C66 is the only cysteine in this target, and it sits in an unusually bare stretch of surface: A65 on one side, G67 and G68 on the other. With so little side chain there, a binder can come close to the target's backbone, but has few large groups to grip. Around this patch lie a helix carrying N58, E61 and A62, a loop with P28 and K30, and the acidic D14.

The target is an archaeal protein annotated as a transcription regulator with an AsnC/Lrp ligand binding domain. The binder is a nanobody, numbered sequentially along the chain shown rather than by an antibody scheme. Every structure and every outcome below is computed, not measured.

Target sequence: MQSGISVFIGAVTDEKIKTANIVASIRPVKGVKTIYELTGTLDLLIFAQSDSLHEINNLVEAVRACGGVKETTTYIVLESTENKQ

Starting nanobody: QVQLQESGGGLVQAGGSLRLTCALSERISNLYVMGWFRQPPGKEREFVASLLVDLGITHYTDSVKGRFTISRDNAENTLYLQMNSLKTEDTAVYYCAALLYDPRTGTVSLLYWGQGTQVTVSS

A model of the two together, with the target as the first chain:
Amino acid sequence: MQSGISVFIGAVTDEKIKTANIVASIRPVKGVKTIYELTGTLDLLIFAQSDSLHEINNLVEAVRACGGVKETTTYIVLESTENKQ
Amino acid sequence: QVQLQESGGGLVQAGGSLRLTCALSERISNLYVMGWFRQPPGKEREFVASLLVDLGITHYTDSVKGRFTISRDNAENTLYLQMNSLKTEDTAVYYCAALLYDPRTGTVSLLYWGQGTQVTVSS
């Protein structure tokens, strides 16, 4: 249980920049685990994990600083339920 | 520990220009991104511009494209933001930020912030 806090970061990206380049710039950010490219109103959904809530804000700001992201929305995971059937 | 010092803010009339400077306290070879954020009165801090250091790639938020230019002095490890054609909506505290990478792991985890410099644009 421990130490990790999980977050999803929804992102709207700049259409004038290739999504692959945006993804590549975000990949090295510590804590980023999976980057999903989506259809719909969001362009990316970024799954990330951090040791503390204070580090979550830094992680979100780092994602924005890598560039090509116009808007972000952060969803902190309070509970998760895994359906292992 | 890296410290960032912003300077160059002030009061300026709309249509004017300012040049912000961000000096790092020490020479840093592992910079990944340097950038500028701003916090308008009563609003959350928002992204303005960034420079991916090794590739030289710059990014800007839409509202400043064509008016602001981010650049870096390779000799002094100093980041600049040239702000032209200023508008009252550009009024904010401007913050410099730096992301560093750990060369042993290749991850980026060290985000440092300056204390901010006030820019006020009056009509």

In the starting model, the first binding loop (CDR1) places Y32 at S25 and P28 of the target. The second (CDR2) lays S50, L52 and H59 along A65, C66 and G67. The third (CDR3) runs V108 beside P28 and K30 and reaches the helix through L99 and L111. Framework residues F37, F47 and W113 add contacts around R64, A65 and E61.

## Mutant 1: Y32F + L52F + G106R

This mutant changes one residue in each binding loop, and the combination is computed to be strongly unfavorable. In the starting design, Y32's side chain hydrogen-bonds to the backbone of the target's S25 and rests against P28, L52 lies against C66, and G106 only grazes P28. The model no longer places any of the three new side chains with confidence. Phenylalanine lacks tyrosine's hydroxyl, so losing the bond to S25 may contribute, but the three substitutions are not separated. The starting design remains the current lead.

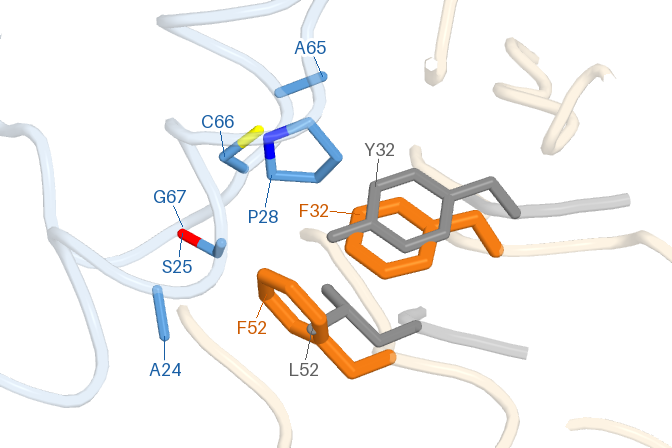
Close-up of Y32F and L52F near the target's A24, S25, P28, A65, C66 and G67, with the old side chains gray, the new ones orange and the target's residues blue. Only one of the repeated predictions is pictured each time, with dashes for its possible hydrogen bonds; the description keeps to bonds found in a majority of the models.

## Mutant 2: V108L + S109F + L111I

All three substitutions fall in CDR3, and together their predicted effect is strongly negative. V108 pairs backbone to backbone with the target's P28 and K30 while its side chain covers P28. S109 sits against K30, and L111 against N58 on the helix. None of these contacts can be assigned reliably in the mutant. S109F replaces a small polar side chain with a large aromatic one, which may crowd the loop, though no single change can be blamed. The lead is unchanged.

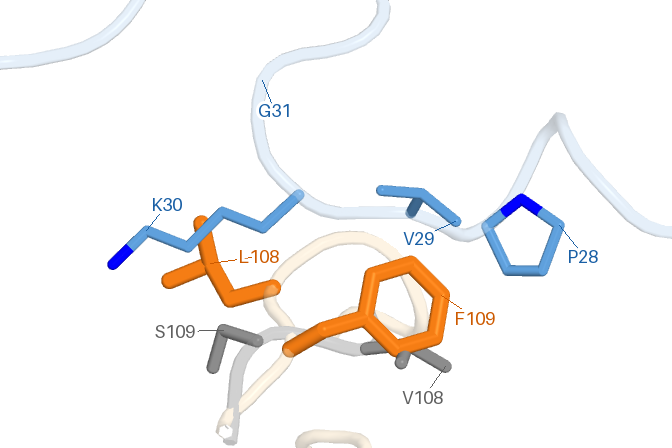
Close-up of V108L and S109F laid onto the earlier design's pose, with the target's P28, V29, K30 and G31.

## Mutant 3: L111R

Here a greasy CDR3 residue facing the helix becomes a long, positively charged one. L111R is computed to be favorable, and it is carried forward as the current lead. L111 had rested against the target's N58; R111 makes no lasting contact of its own. Its neighbor L110 now reaches E61 and A62, while S109 loses its place against K30. The gain may come partly through L110, but the contacts do not settle the matter.

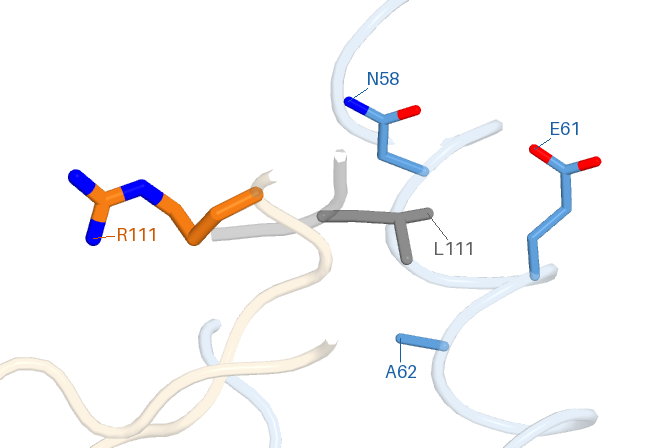
Close-up of L111R with the target's N58, E61 and A62.

## Mutant 4: L110A

This substitution trims L110, the CDR3 leucine now lying against the target's E61 and A62, down to alanine. Its predicted effect is strongly negative, and the lead stays as it was. The mutant gives no trustworthy placement for A110. Because this is a single change, the result belongs to position 110 itself: alanine probably offers too little nonpolar surface to replace what leucine covers on the helix.

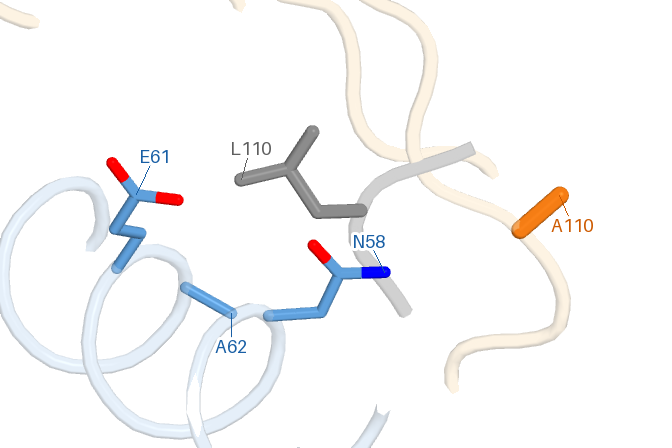
Close-up of L110A laid onto the earlier design's pose, with the target's N58, E61 and A62.

## Mutant 5: V108P

Proline replaces the CDR3 valine that runs alongside the target's P28 and K30. On its own, this substitution is computed to be strongly unfavorable, so it is not kept. V108 contributes through both its backbone, which pairs with P28 and K30, and its side chain, which covers P28. Neither contact is modelled with confidence for P108. Proline lacks the backbone N–H of other residues and is unusually rigid, so it is probably a poor fit where backbone pairing matters.

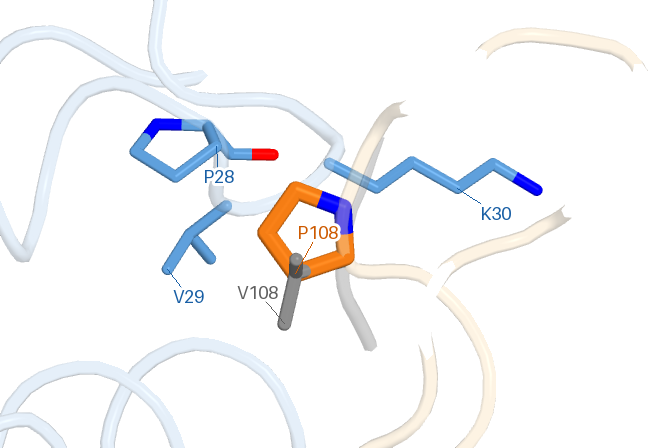
Close-up of V108P laid onto the earlier design's pose, with the target's P28, V29 and K30.

## Mutant 6: Y32R + T107V + V108A

One CDR1 and two CDR3 substitutions are combined here, and the predicted effect is strongly negative. In the current lead, Y32 bonds to the backbone of the target's S25 and lies on P28, T107 touches K30, and V108 pairs with P28 and K30. The model cannot settle R32, V107 or A108 at the interface. Y32R exchanges an aromatic ring for a charged chain, a plausible loss beside P28, yet the trial cannot say how much each change costs. The lead carries on unaltered.

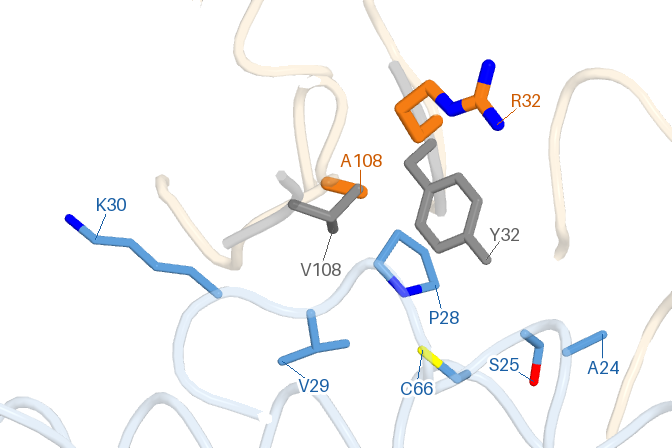
Close-up of Y32R and V108A laid onto the earlier design's pose, with the target's A24, S25, P28, V29, K30 and C66.

## Mutant 7: Y32F + V33L + S109H

Two neighboring CDR1 residues change along with one in CDR3. Together they are computed to be strongly unfavorable, and the lead holds. Y32 has its side-chain bond to S25's backbone, V33 sits against the target's A65, and S109 has only a light touch on K30. All three replacements lack a dependable position in the model. The missing hydroxyl of F32 is again a reasonable suspect, but V33L and S109H come with it and could matter as much.

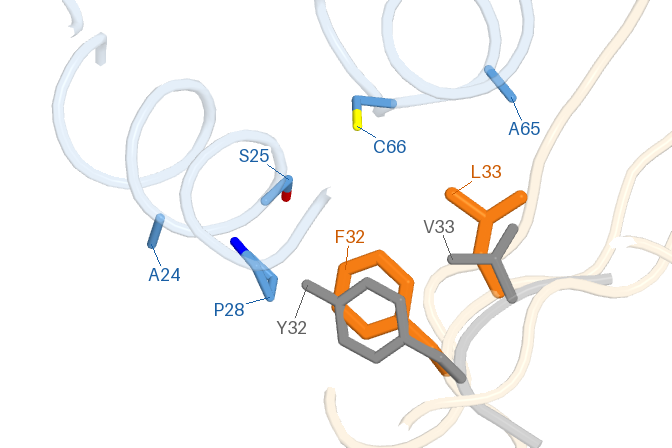
Close-up of Y32F and V33L with the target's A24, S25, P28, A65 and C66.

## Mutant 8: S50M

S50 is a small CDR2 residue facing the bare patch, and methionine makes it long and nonpolar. The predicted effect of this single substitution is strongly negative. In the current lead, the serine side chain hydrogen-bonds to the backbone of the target's A65 and also lies against that residue. M50 has no reliable pose. Methionine's side chain cannot form an equivalent hydrogen bond, which probably accounts for part of the loss. Serine is retained.

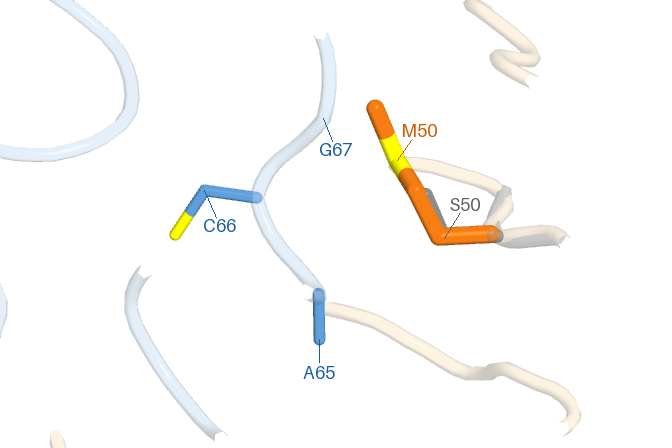
Close-up of S50M laid onto the earlier design's pose, with the target's A65, C66 and G67.

## Mutant 9: L52V + H59Y + V108N

Two CDR2 substitutions are joined to one in CDR3, a set computed to be strongly unfavorable. L52 covers the target's C66. H59 lies against G67 and hydrogen-bonds to the backbone of G68, while V108 holds its paired position by P28 and K30. Confidence is lost at all three sites. V108N puts a polar side chain where a nonpolar one had covered P28, a likely handicap, but its share cannot be separated from the CDR2 changes. The lead does not move.

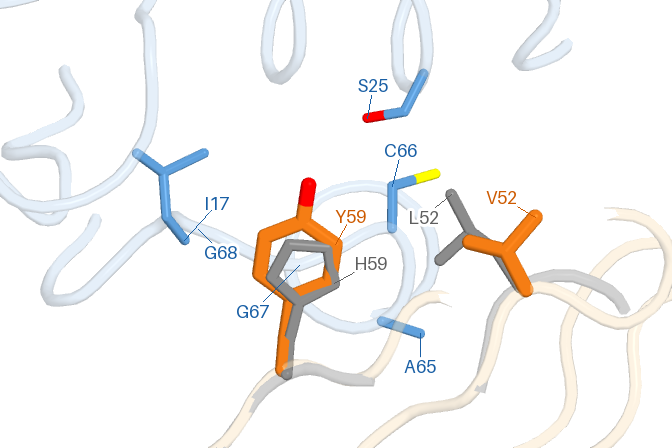
Close-up of L52V and H59Y laid onto the earlier design's pose, with the target's I17, S25, A65, C66, G67 and G68.

## Mutant 10: Y32T + S50L + T107F

This mutant alters one residue in each loop, with a strongly negative predicted effect. The lead's Y32 meets S25 and P28 of the target, S50 bonds to A65's backbone, and T107 rests against K30. No dependable arrangement emerges for T32, L50 or F107. Leucine, like methionine, has no hydroxyl to replace serine's bond at position 50, so S50L may well contribute. The other two substitutions remain unresolved, and none of the three is adopted.

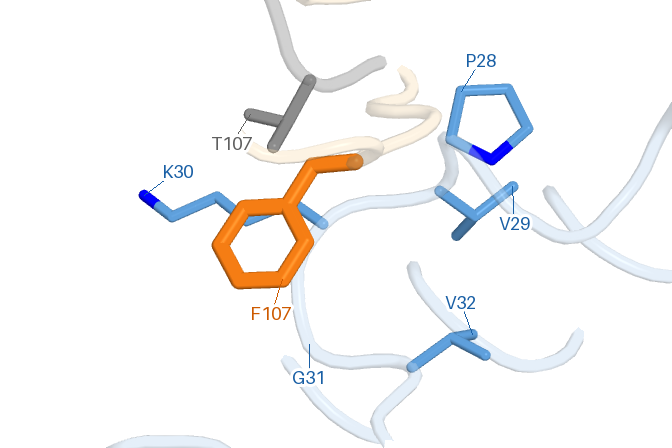
Close-up of T107F laid onto the earlier design's pose, with the target's P28, V29, K30, G31 and V32.

## Mutant 11: L99A

L99 lies at the start of CDR3 and, in the current lead, against the target's A62 and A65. Cutting it back to alanine is computed to be strongly unfavorable, so leucine stays. The modelled A99 has no well-defined place at the interface. Since nothing else changes, the effect can be assigned to this substitution in this particular lead, where the smaller side chain probably leaves nonpolar surface uncovered.

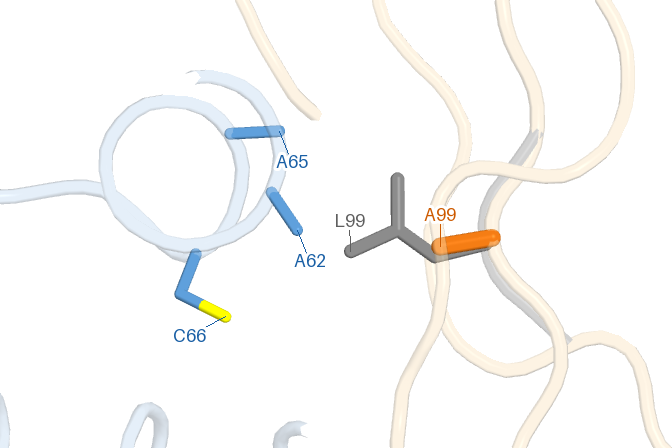
Close-up of L99A laid onto the earlier design's pose, with the target's A62, A65 and C66.

## Mutant 12: L52R

In CDR2, a nonpolar leucine over the target's C66 gives way to a long, charged arginine. The predicted effect is positive, and L52R joins L111R in the new current lead. L52 had rested against C66; R52 gives up that contact and makes only a slight one with S25. These contacts do not explain the improvement. The polar arginine may simply tolerate a more exposed position better than leucine, but that is a tentative reading.

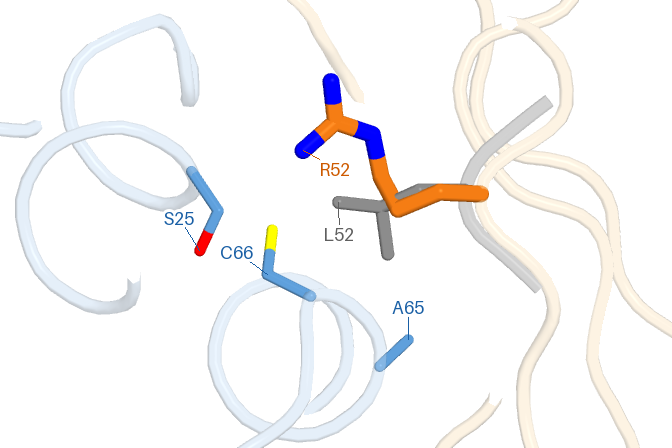
Close-up of L52R with the target's S25, A65 and C66.

## Mutant 13: H59F

This CDR2 substitution replaces histidine with the more nonpolar phenylalanine. It is computed to be roughly neutral, and the current lead keeps H59. The histidine sits against the target's G67; F59 keeps that contact and adds I17. Elsewhere, L99 lets go of A65. The extra nonpolar contact with I17 may be offset by that loss, which would fit a result with no clear change.

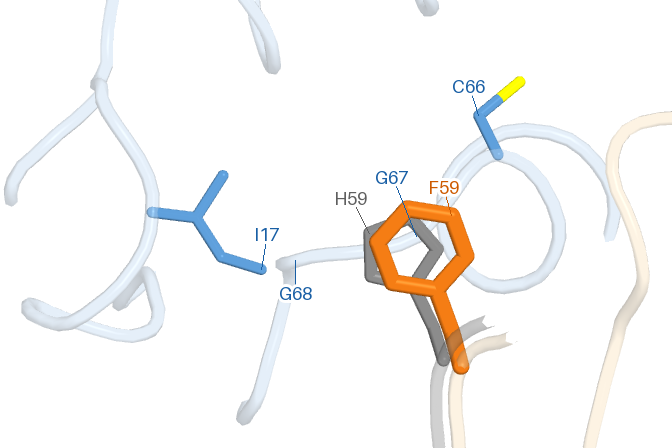
Close-up of H59F with the target's I17, C66, G67 and G68.

## Mutant 14: R111L

This mutant returns position 111 in CDR3 to its starting leucine while keeping L52R. The change is computed to be strongly unfavorable, so R111 stays in the lead. R111 has no lasting target contact, whereas L111 lightly meets N58, E61 and A62. H59 also gains I17, and S109 regains K30. Against this, L110 gives up E61 and A62, and L99 gives up A65. Losing those leucine contacts probably outweighs the new, looser ones.

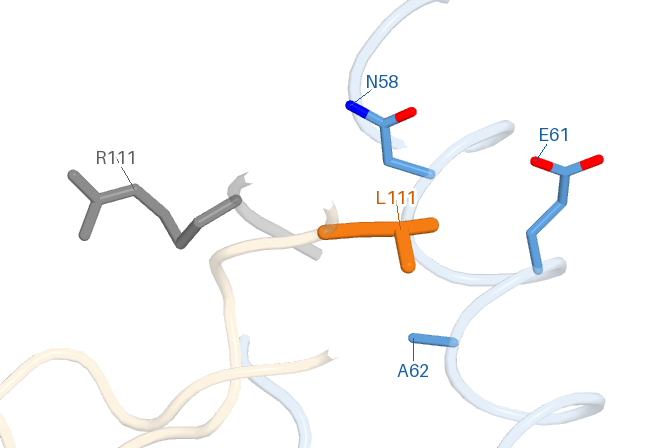
Close-up of R111L with the target's N58, E61 and A62.

## Mutant 15: H59F + L99N + R111L

One CDR2 and two CDR3 substitutions come together here. The combination is computed to be favorable, and all three enter the current lead alongside L52R. F59 covers the target's I17 and G67. N99 keeps only a light contact with A62, where L99 had met A62 and A65. L111 now makes a backbone hydrogen bond to N58 and lies against E61 and A62, while L110 moves from E61 to E55, N58 and L59. Y32 loses P28, and T107 loses K30.

On the previous lead, H59F alone was neutral and R111L alone strongly unfavorable, so the benefit depends on L99N or on how the changes work together. The firmer leucine contacts along the helix may be part of it.

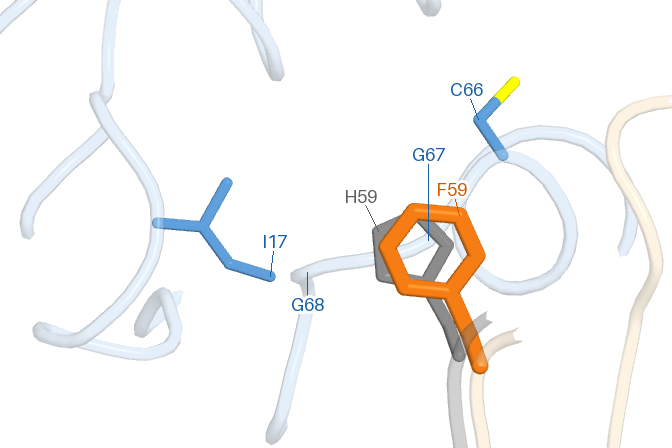
Close-up of H59F with the target's I17, C66, G67 and G68.

## Mutant 16: S50M

The CDR2 serine is again replaced by methionine, now in the changed surroundings of the new lead. The predicted effect is strongly negative, and S50 is kept. This time the side chain is placed: M50 lies against the target's A65, C66 and G67, and L111 also reaches A65. What disappears is serine's hydrogen bond to A65's backbone, and the binder's D62 now sits near the target's D14, both negatively charged. The added nonpolar contact probably does not repay the lost hydrogen bond.

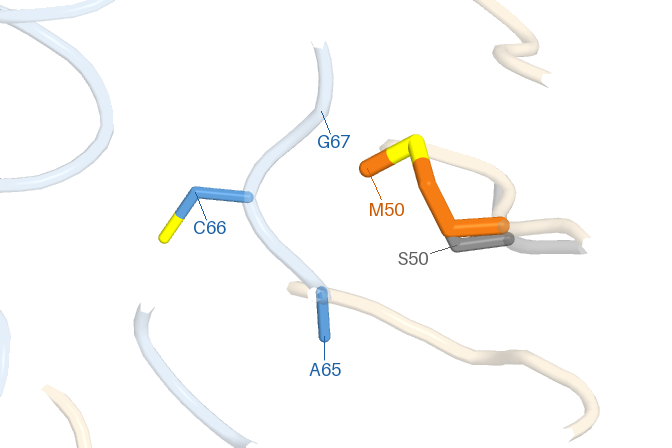
Close-up of S50M with the target's A65, C66 and G67.

## The final design

The best design overall is mutant 15. It differs from the starting nanobody by L52R + H59F + L99N, since position 111 is leucine in both. Its predicted improvement over the start is large, and its interface is modelled with confidence.

Final nanobody: QVQLQESGGGLVQAGGSLRLTCALSERISNLYVMGWFRQPPGKEREFVASLRVDLGITFYTDSVKGRFTISRDNAENTLYLQMNSLKTEDTAVYYCAANLYDPRTGTVSLLYWGQGTQVTVSS

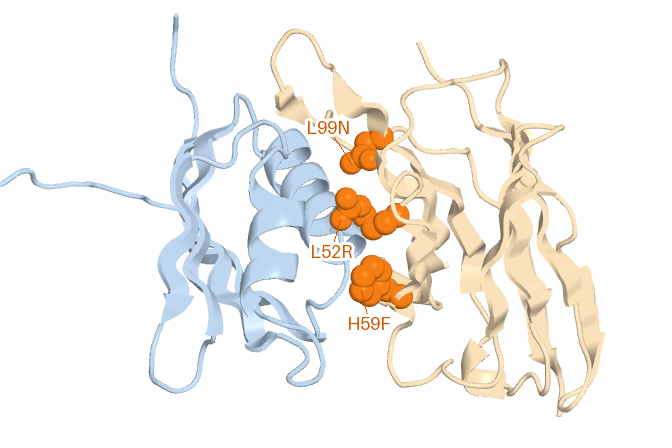
The whole final complex, with the target pale blue, the binder pale orange and the side chains that differ from the start shown as orange spheres.

## What this target wants from a binder

The predictions favor a small, hydroxyl-bearing side chain at position 50, against the target's A65. Serine can bond to the backbone there, and methionine fails alone in two different leads. At position 108, they favor valine beside P28 and K30; proline fails alone, while leucine, alanine and asparagine fail only in combinations. Tyrosine at 32 looks valuable for its bond to S25, though every replacement there was also tested with other changes.

Along the helix, leucine at 110 supplies nonpolar cover that alanine cannot. Positions 99 and 111 depend on their surroundings: L99A is unfavorable alone, whereas asparagine at 99 appears only in a favorable combination, and either arginine or leucine at 111 can suit, depending on the lead. Over the bare patch, arginine is favored at 52 for reasons the contacts leave open, and phenylalanine is at least tolerated at 59, where it can reach I17.

The framework matters too. In the final model, R45 forms a salt bridge with the target's E61, F37 and W113 also lie against E61, and F47 covers R64 and A65. The predictions therefore advise against losing the hydroxyl at 50, placing proline at 108 or trimming 110. Negative charge near D14 also looks unwise, though no trial tests that directly.